# Side-chain edits in a minibinder against a bacterial AB hydrolase-1 domain-containing protein

The target was a bacterial AB hydrolase-1 domain-containing protein, possibly a single domain of it. Its site combined short stretches of helix and strand with several loops, offering hydrophobic side chains, acidic groups and exposed backbone.

Target sequence: MANYVLVHGSYQGGWIWQPTAEKLRAAGHRVYAPTLDGCGERASQIRPGITIATQGKEVAGLMFYEDLSDVILVGTSTGGLVICKAAELARDRISRLVFVDALAPQPGERVDDIVVRDPNRPQVTTELTRGPSRDDLENRLFADMEPELRAWAVDRVTMHPIEATDAPGELDGFWSQSWPATVVRCSLSSNPSEAHQRRTADKLKAEWHIMEAGHYPMLTHPDELVGLL

Starting binder sequence: MRRGETLDEALARAEREVLARLAELDAADQSDATRGLRRDYQEGLAVIREVQGQDPDTTFSSLSFEQQQLLRLMFVSEPGDPGYR

Predicted structure:
Amino acid sequence: MANYVLVHGSYQGGWIWQPTAEKLRAAGHRVYAPTLDGCGERASQIRPGITIATQGKEVAGLMFYEDLSDVILVGTSTGGLVICKAAELARDRISRLVFVDALAPQPGERVDDIVVRDPNRPQVTTELTRGPSRDDLENRLFADMEPELRAWAVDRVTMHPIEATDAPGELDGFWSQSWPATVVRCSLSSNPSEAHQRRTADKLKAEWHIMEAGHYPMLTHPDELVGLL
Amino acid sequence: MRRGETLDEALARAEREVLARLAELDAADQSDATRGLRRDYQEGLAVIREVQGQDPDTTFSSLSFEQQQLLRLMFVSEPGDPGYR
């Protein structure tokens, strides 16, 4: 029995992990898939000051108040920033990190230094939030999903707090330490790049695995992904 | 939307909540961050009122994707969201 904490990325919530969490629980594991502040079913909590630091504190707080130890802390996409912050705050509780097609910025790097955006698929914005268009979701982000799964995921997408992605992550505390880690590269995904994820694996001396999947293997390939968690 | 709540009922509740939050922001410090949140609530209120002006049998799923996203920021949850099941 292991303790898993599964951290979602942009435009997501704990819901992104649903099929993967179900399989891990069926295998006898304790699984938490929190929805971060301002995301998913908490989208109406949007306000200034929702950052990687505050979201990382929430995840560290989850581990503290649930009294978790030997945690396998998993992050996808921009959830990689959040698990880096949470790890530096809760080091003694974590046995291993897993980066699933995820970002791990160096100190001073921003998400925009890592991801490549398509100028022909502009984002939808408000003053405090950003999100994908329906066209971008159906024809790029979720294009590899079966139609019923795609519709299910599209229905759950929410805007993401801008401050949680646009500023440098202030991850010096994370990168000054060594962490047991695994990096799972999704070969059919273009963001973050293989080069970025290889850098993460090299700097952490992580296990390196490749899945033939798009950006959302926790939805499209839950059986294979569980084998790597 | 709360379990058993119609869209019309959810919009009326959301309108009251957004108006209360706008009143709080009117009384608050007028920083750049406060102004940004005010503009988001004002945009959300406009979407609430636009949808309220439609057929009262309108369903959440029949709204445009952008309307759905903005309404979720404005206290309107989908059936099946965590915490409503």
């Amino acid at each position: 029995m292991a303790n898993y904490v599964l951290v979602h990325g942009s435009y997501q919530g704990g819901w992104i992990w649903q099929p993967t969490a179900e399989k891990l629980r069926a295998a006898g594991h304790r699984v938490y898939a929190p929805t971060l502040d301002g995301c998913g079913e908490r989208a109406s909590q949007i306000r200034p000051g929702i950052t990687i630091a505050t979201q990382g504190k929430e995840v560290a707080g989850l581990m503290f108040y649930e009294d978790l130890s030997d945690v396998i802390l998993v992050g996808t996409s921009t959830g990689g920033l959040v698990i880096c912050k949470a790890a530096e705050l809760a080091r003694d509780r974590i046995s291993r990190l897993v980066f699933v097609d995820a970002l791990a910025p160096q100190p001073g790097e921003r998400v925009d230094d890592i991801v490549v955006r398509d100028p022909n698929r502009p984002q939808v914005t408000t003053e405090l939030t950003r999100g994908p268009s329906r066209d971008d979701l159906e024809n790029r982000l979720f294009a590899d999903m079966e139609p019923e799964l795609r519709a299910w995921a599209v229905d759950r997408v929410t805007m993401h707090p801008i401050e949680a992605t646009d500023a440098p992550g202030e991850l010096d505390g994370f990168w000054s330490q060594s962490w047991p880690a695994t990096v799972v590269r999704c070969s059919l995904s273009s963001n973050p790049s293989e080069a970025h994820q290889r850098r993460t694996a090299d700097k952490l001396k992580a296990e390196w695995h490749i899945m033939e999947a798009g950006h959302y293997p926790m939805l499209t390939h839950p059986d294979e992904l569980v084998g790597l968690l | 939307m709360r379990r058993g709540e119609t869209l019309d009922e959810a919009l009326a509740r959301a309108e009251r909540e957004v108006l209360a939050r706008l009143a709080e922001l009117d009384a608050a410090d007028q920083s750049d961050a406060t102004r940004g949140l005010r503009r988001d609530y004002q945009e959300g209120l406009a979407v609430i009122r636009e949808v309220q002006g439609q057929d009262p049998d309108t369903t959440f799923s029949s709204l445009s994707f952008e309307q759905q996203q903005l309404l979720r920021l404005m206290f309107v949850s989908e059936p099946g969201d965590p915490g409503y099941r």

The binder, an 85-residue miniprotein, met this surface mainly through two helices. Its second helix lay against target residues Pro48 and Thr126 to Leu128. Its third reached target residues Ser133 to Leu137, Val154 to Met159, and a patch around Ala43 and Thr129.

Nothing was measured in a laboratory: every structure and every outcome was a computed prediction. Each candidate was made from the best design so far, called the template, and ranked against it.

## Gly36Arg

The edit was Gly36Arg, and the predicted effect was a tighter hold on the target. Glycine, in the binder's second helix, had only grazed target Glu127 and Leu128. Arginine lay against Leu128, donated a hydrogen bond to the backbone of Glu127 and formed a salt bridge with target Glu163. A long, positively charged side chain probably suited this acidic part of the site. Arg36 was carried forward.

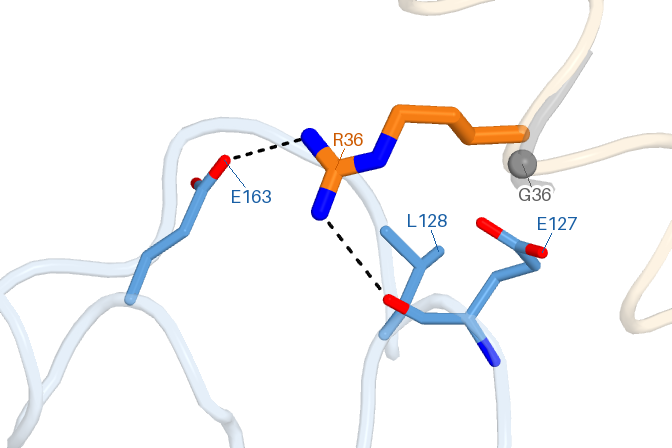
Gly36Arg beside target Glu127, Leu128 and Glu163, with the old side chain in gray, the new one in orange and target residues in blue. The close-ups each come from a single predicted structure, whose polar contacts are dashed; only those that persist from model to model count as bonds in the text.

## Leu73Val

Carrying Leu73Val, the modelled complex appeared far less stable than the template. Leucine, in the binder's third helix, had nestled among target Ala43, Ile46, Thr129 and Met159. The candidate could not be placed reliably, so its contacts were unknown. Valine is shorter and branches next to the backbone, which may have both reduced its reach and strained the helix. Leu73 stayed.

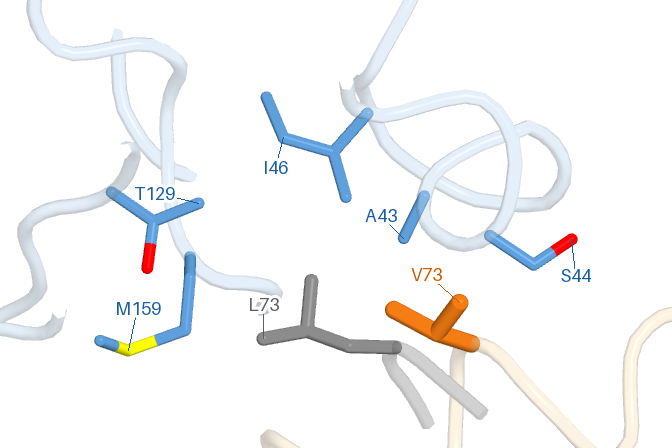
Leu73Val laid onto the template's pose, with target Ala43, Ile46, Thr129 and Met159.

## Arg72His

With Arg72His, the binder's predicted hold loosened greatly. Arginine had extended from the third helix to form hydrogen bonds with the target backbone at Asp155 and Val157. No dependable arrangement emerged for the candidate. Histidine, shorter and mostly uncharged, presumably could not replace a guanidinium group able to serve several backbone carbonyls at once. The edit was dropped.

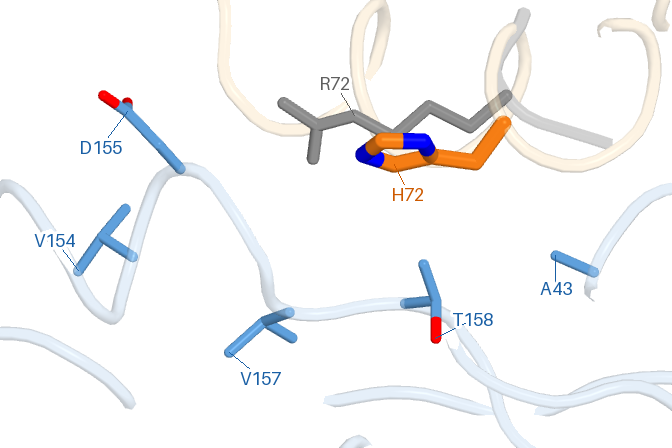
Arg72His near target Val154, Asp155, Val157 and Thr158.

## Phe65Gln/Arg72Asn/Gly83Pro

In the Phe65Gln/Arg72Asn/Gly83Pro candidate, predicted binding was greatly diminished. Binder Phe65, in the third helix, had covered target Ser133, Arg134, Leu137 and Val154, while binder Arg72 had bonded to the target backbone. Gly83, in a binder loop, had only skimmed target Glu41. The candidate's position on the target was uncertain. Losing the aromatic ring or the arginine could have mattered, as could stiffening the loop, but these effects could not be separated. None of the edits was kept.

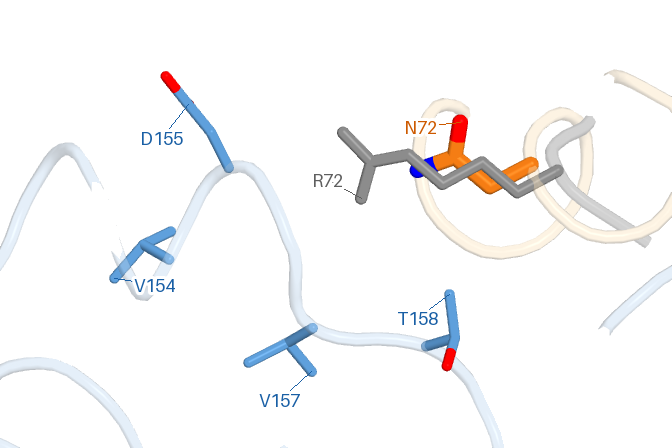
Arg72Asn laid onto the template's pose, with target Val154, Asp155, Val157 and Thr158.

## Gln69Asn

The edit was Gln69Asn, and the computed effect was a far looser hold. Glutamine, in the binder's third helix, had rested on target Val157 and Met159 and formed a hydrogen bond with the Val157 backbone. Asparagine keeps the amide but is one methylene shorter. Although the candidate yielded no trustworthy contacts, the result suggested that the amide had to sit at a particular distance from the helix. Gln69 was retained.

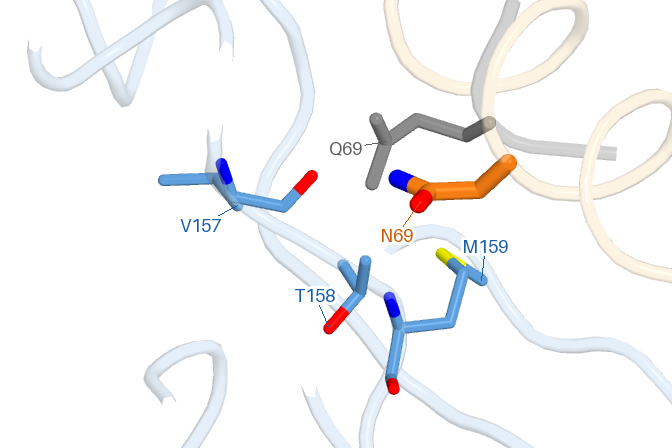
Gln69Asn beside target Val157, Thr158 and Met159.

## Arg36Val

Carrying Arg36Val, the predicted complex appeared much less stable than the template. Arginine had linked the backbone of target Glu127 with the carboxylate of target Glu163, and a valine side chain can make neither bond. That loss, perhaps compounded by valine's poor fit in helices, was a plausible cause, though the binding geometry remained unresolved. Arg36 stayed.

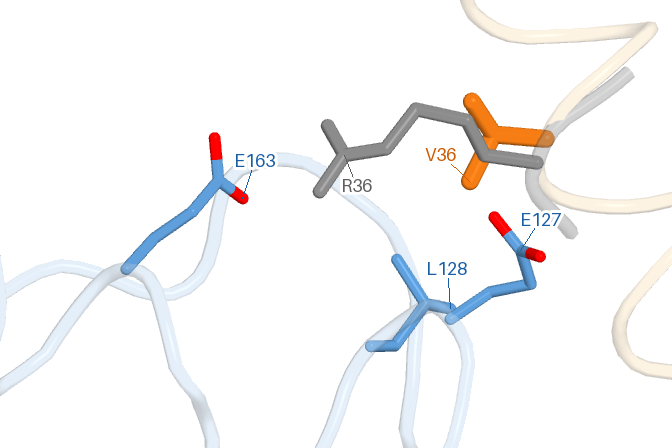
Arg36Val with target Glu127, Leu128 and Glu163.

## Leu73Ala

With Leu73Ala, the modelled hold loosened. Alanine only brushed target Ala43 and Ser44, giving up leucine's contacts with Ile46, Thr129 and Met159. The second helix also changed partners: binder Arg36 gained a salt bridge with target Glu127, while binder Asp40 lost its contacts there. Reduced reach probably explained the decline. Alanine nevertheless cost less than the larger valine, consistent with an added penalty for branching near the backbone. The edit was not kept.

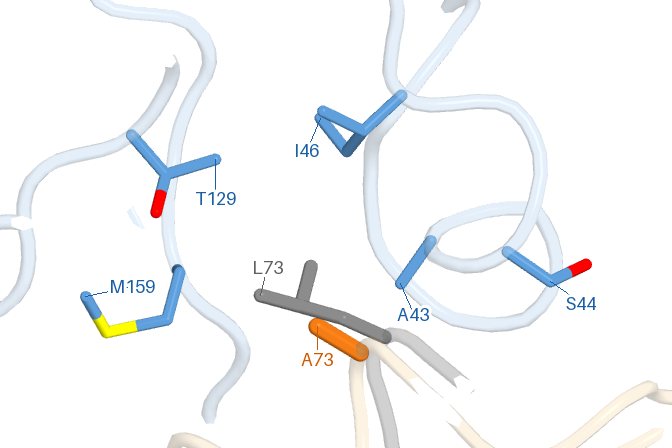
Leu73Ala with target Ala43, Ser44, Ile46, Thr129 and Met159.

## Val76Gln

In the Val76Gln candidate, predicted binding was essentially preserved. Both side chains, on a binder loop, made only glancing contact with target Ser44. The position seemed too peripheral for polarity to matter, and the template kept valine.

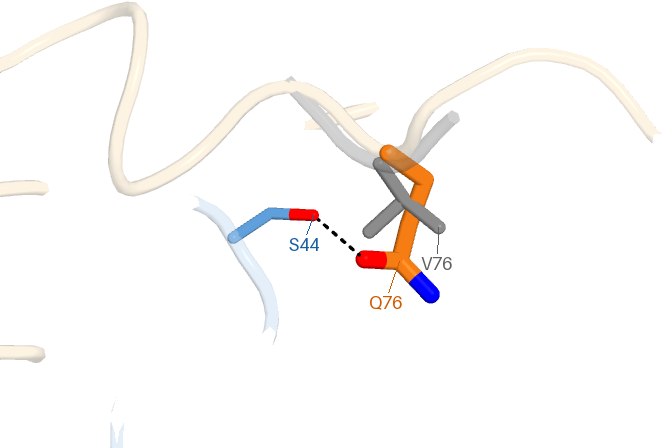
Val76Gln beside target Ser44.

## Ala33Trp

The edit was Ala33Trp, and the expected effect was a looser hold. Alanine, in the binder's second helix, had sat against target Pro48. Tryptophan kept that contact and spread onto target Leu128 and Glu163, but binder Arg36 lost both its salt bridge with Glu163 and its hydrogen bond to the target backbone at Glu127. The bulky ring apparently gained surface at the expense of a more useful neighbour. Ala33 remained.

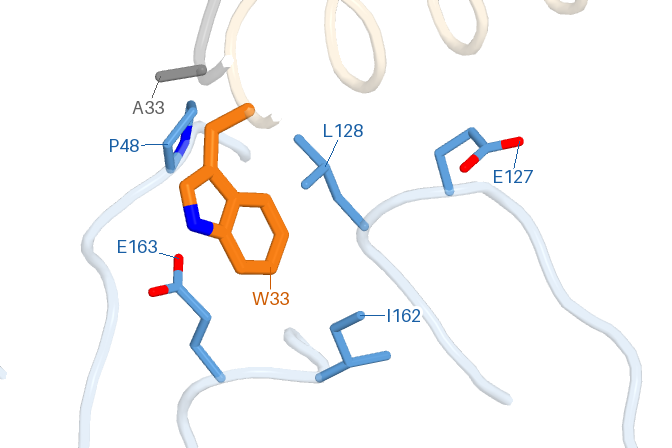
Ala33Trp with target Pro48, Glu127, Leu128 and Glu163.

## Gln69Trp

Carrying Gln69Trp, the computed complex appeared far less stable than the template. Glutamine had fitted a slender amide against the backbone of target Val157, whereas the tryptophan candidate had no well-defined placement. Since a shorter and a bulkier residue had both fared badly, the position seemed to need glutamine's combination of length and hydrogen bonding. The edit was discarded.

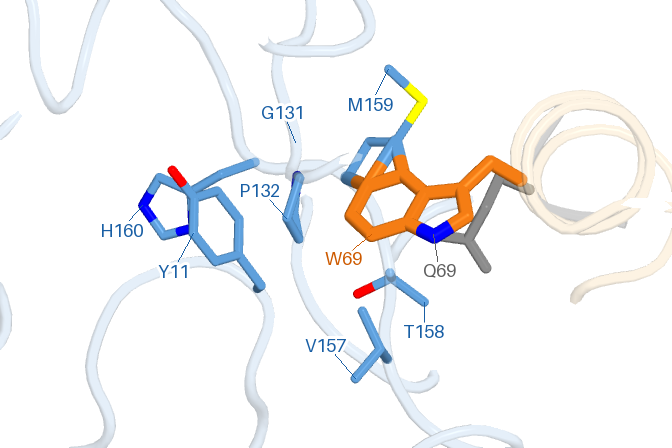
Gln69Trp among target Tyr11, Pro132, Val157, Thr158 and Met159.

## Arg72Tyr

With Arg72Tyr, the predicted hold loosened sharply. Tyrosine reaches farther than histidine, but its rigid, neutral ring and single hydroxyl probably could not reproduce arginine's bonds to the target backbone at Asp155 and Val157. No reliable model of the new contacts was available to confirm this. Arg72 stayed.

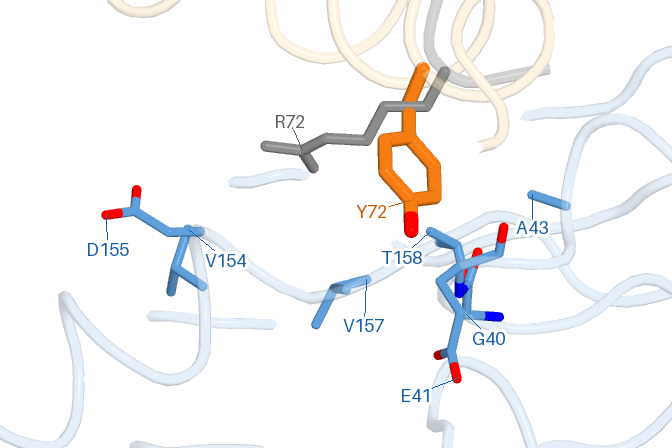
Arg72Tyr laid onto the template's pose, with target Glu41, Ala43, Asp155 and Val157.

## Phe65Trp

In the Phe65Trp candidate, predicted binding was greatly enhanced. Tryptophan kept phenylalanine's contacts with target Ser133, Arg134, Leu137 and Val154, extended to Val157, and formed a hydrogen bond with the backbone of target Pro132. The indole offers a broader face and an NH donor that phenylalanine lacks, which probably suited a hydrophobic patch edged by exposed backbone.

Elsewhere, binder Arg36 gained a salt bridge with target Glu127 and binder Leu70 met target Thr126, although binder Leu73 lost touch with target Thr129. Trp65 joined Arg36 in the template.

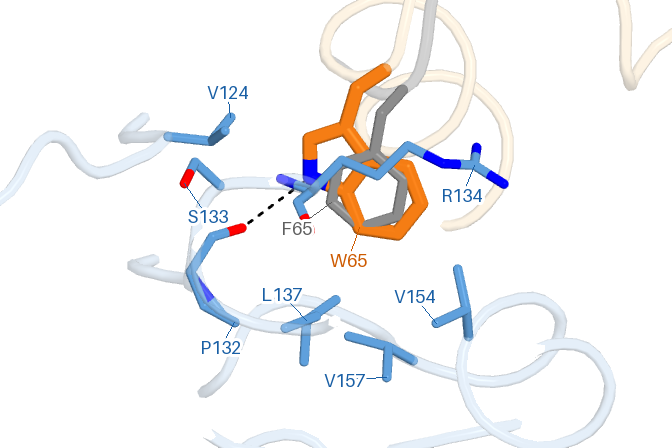
Phe65Trp with target Pro132, Ser133, Arg134, Leu137, Val154 and Val157.

## Ser61Arg

The edit was Ser61Arg, and the predicted hold was neither clearly tighter nor looser. Serine, in a binder loop, had made no consistent contact, whereas arginine formed a salt bridge with target Asp155. Such a pair may earn little when water competes for the charges and a flexible side chain must be ordered. This candidate did not replace the template.

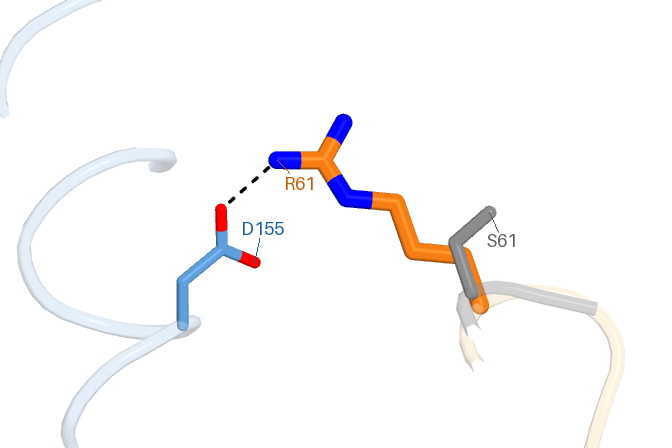
Ser61Arg beside target Asp155.

## Asp40Phe/Ser61Arg/Leu70Ile

Carrying Asp40Phe/Ser61Arg/Leu70Ile, the modelled complex appeared more stable than the template. Asp40, in the binder's second helix, had formed hydrogen bonds with target Thr126 and the backbone of Glu127 and Leu128. Phenylalanine exchanged these for nonpolar contact with target Ile46, Thr126 and Leu128. Binder Arg61 scarcely reached target Asp155, and binder Ile70 rested on target Thr126 as leucine had. Binder Glu43 meanwhile gained a hydrogen bond to the backbone of target Glu127, though this brought two negative charges close together.

Replacing a carboxylate with a ring may have made the surface easier to bury. However, only Ser61Arg had been tested alone, with little effect, so no single edit could be credited. All three were carried forward.

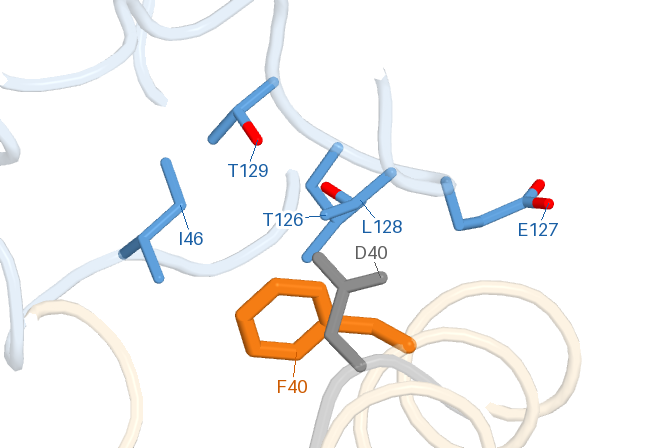
Asp40Phe with target Ile46, Thr126, Glu127 and Leu128.

## Arg61Lys

With Arg61Lys, the computed hold was essentially unchanged. Lysine formed a salt bridge with target Asp155, which arginine had only grazed in this template. Once again, a charge pair from this loop seemed to add little. Arg61 remained.

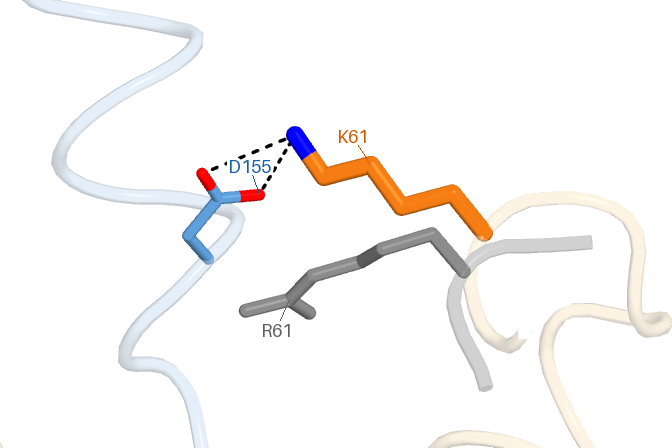
Arg61Lys beside target Asp155.

## Leu73Glu

In the Leu73Glu candidate, predicted binding was about preserved. Leucine in this template had touched target Ala43 and Thr129. Glutamate lay against target Ile46 and Thr129 and formed a hydrogen bond with the latter. Set beside the valine and alanine results on an earlier template, this suggested that length without branching near the backbone mattered more than strict hydrophobicity. The template kept leucine.

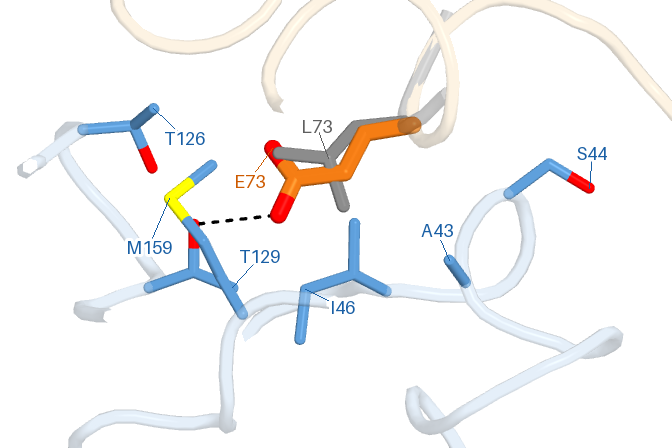
Leu73Glu with target Ala43, Ile46, Thr129 and Met159.

## Glu43Asn

The edit was Glu43Asn, and the modelled hold stayed about the same. Glutamate, in the binder's second helix, had contacted target Thr126 and Glu127 and bonded to the latter's backbone. Asparagine only skimmed Thr126, and binder Arg36 lost its salt bridge with target Glu127. Relief of the repulsion between the two glutamates may have offset these losses. Glu43 was retained.

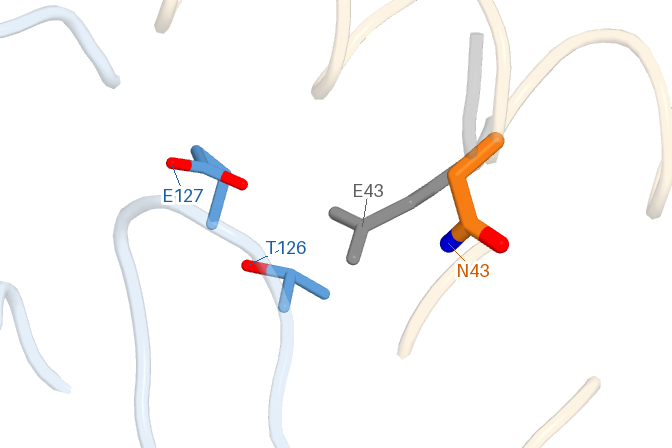
Glu43Asn beside target Thr126 and Glu127.

## Phe40His/Leu73Gln/Phe75Gly

Carrying Phe40His/Leu73Gln/Phe75Gly, the predicted complex appeared about as stable as the template. Binder His40 lay on target Glu127 and Leu128, giving up phenylalanine's contacts with Ile46 and Thr126. Binder Gln73 touched target Ile46 and formed a hydrogen bond with Thr129, much as glutamate had. Binder loop position 75 had only marginal contact with target Ser44, with or without its ring. The edits were tolerated together, although opposing effects could have cancelled, and none was carried forward.

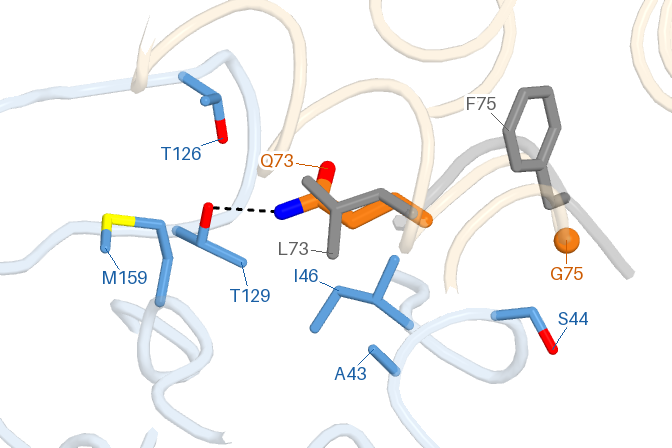
Leu73Gln and Phe75Gly with target Ala43, Ser44, Ile46 and Thr129.

## The resulting design

The best design of the series carried Gly36Arg/Asp40Phe/Ser61Arg/Phe65Trp/Leu70Ile. It ranked far above the starting binder in predicted binding, and its interface was modelled with confidence.

Final binder sequence: MRRGETLDEALARAEREVLARLAELDAADQSDATRRLRRFYQEGLAVIREVQGQDPDTTFRSLSWEQQQILRLMFVSEPGDPGYR

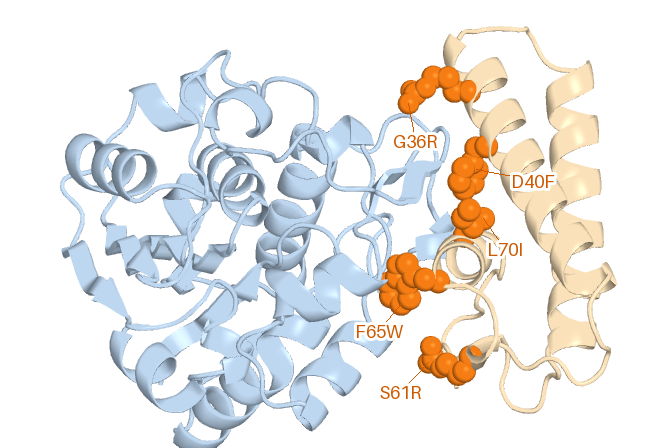
The whole final complex, with the target in pale blue, the binder in pale orange and the side chains that differ from the start as orange spheres.

## What the target wanted from a binder

On the binder's third helix, the predictions favored side chains that could bond to exposed target backbone: tryptophan at 65, which also covered the patch around target Leu137 and Val154, glutamine at 69 and arginine at 72. Binder position 73 accepted leucine or a polar residue of similar reach.

On the second helix, they favored arginine at 36, facing target Glu127 and Glu163, with a small neighbour at 33. Phenylalanine at binder position 40 was favored only as part of a combined edit. The substitutions tried at binder positions 43, 61 and 76 made little difference.

The predictions argued against replacing binder Gln69 or Arg72, placing valine at 36 or 73, shrinking 73 to alanine, or crowding Arg36 with a bulky ring at 33.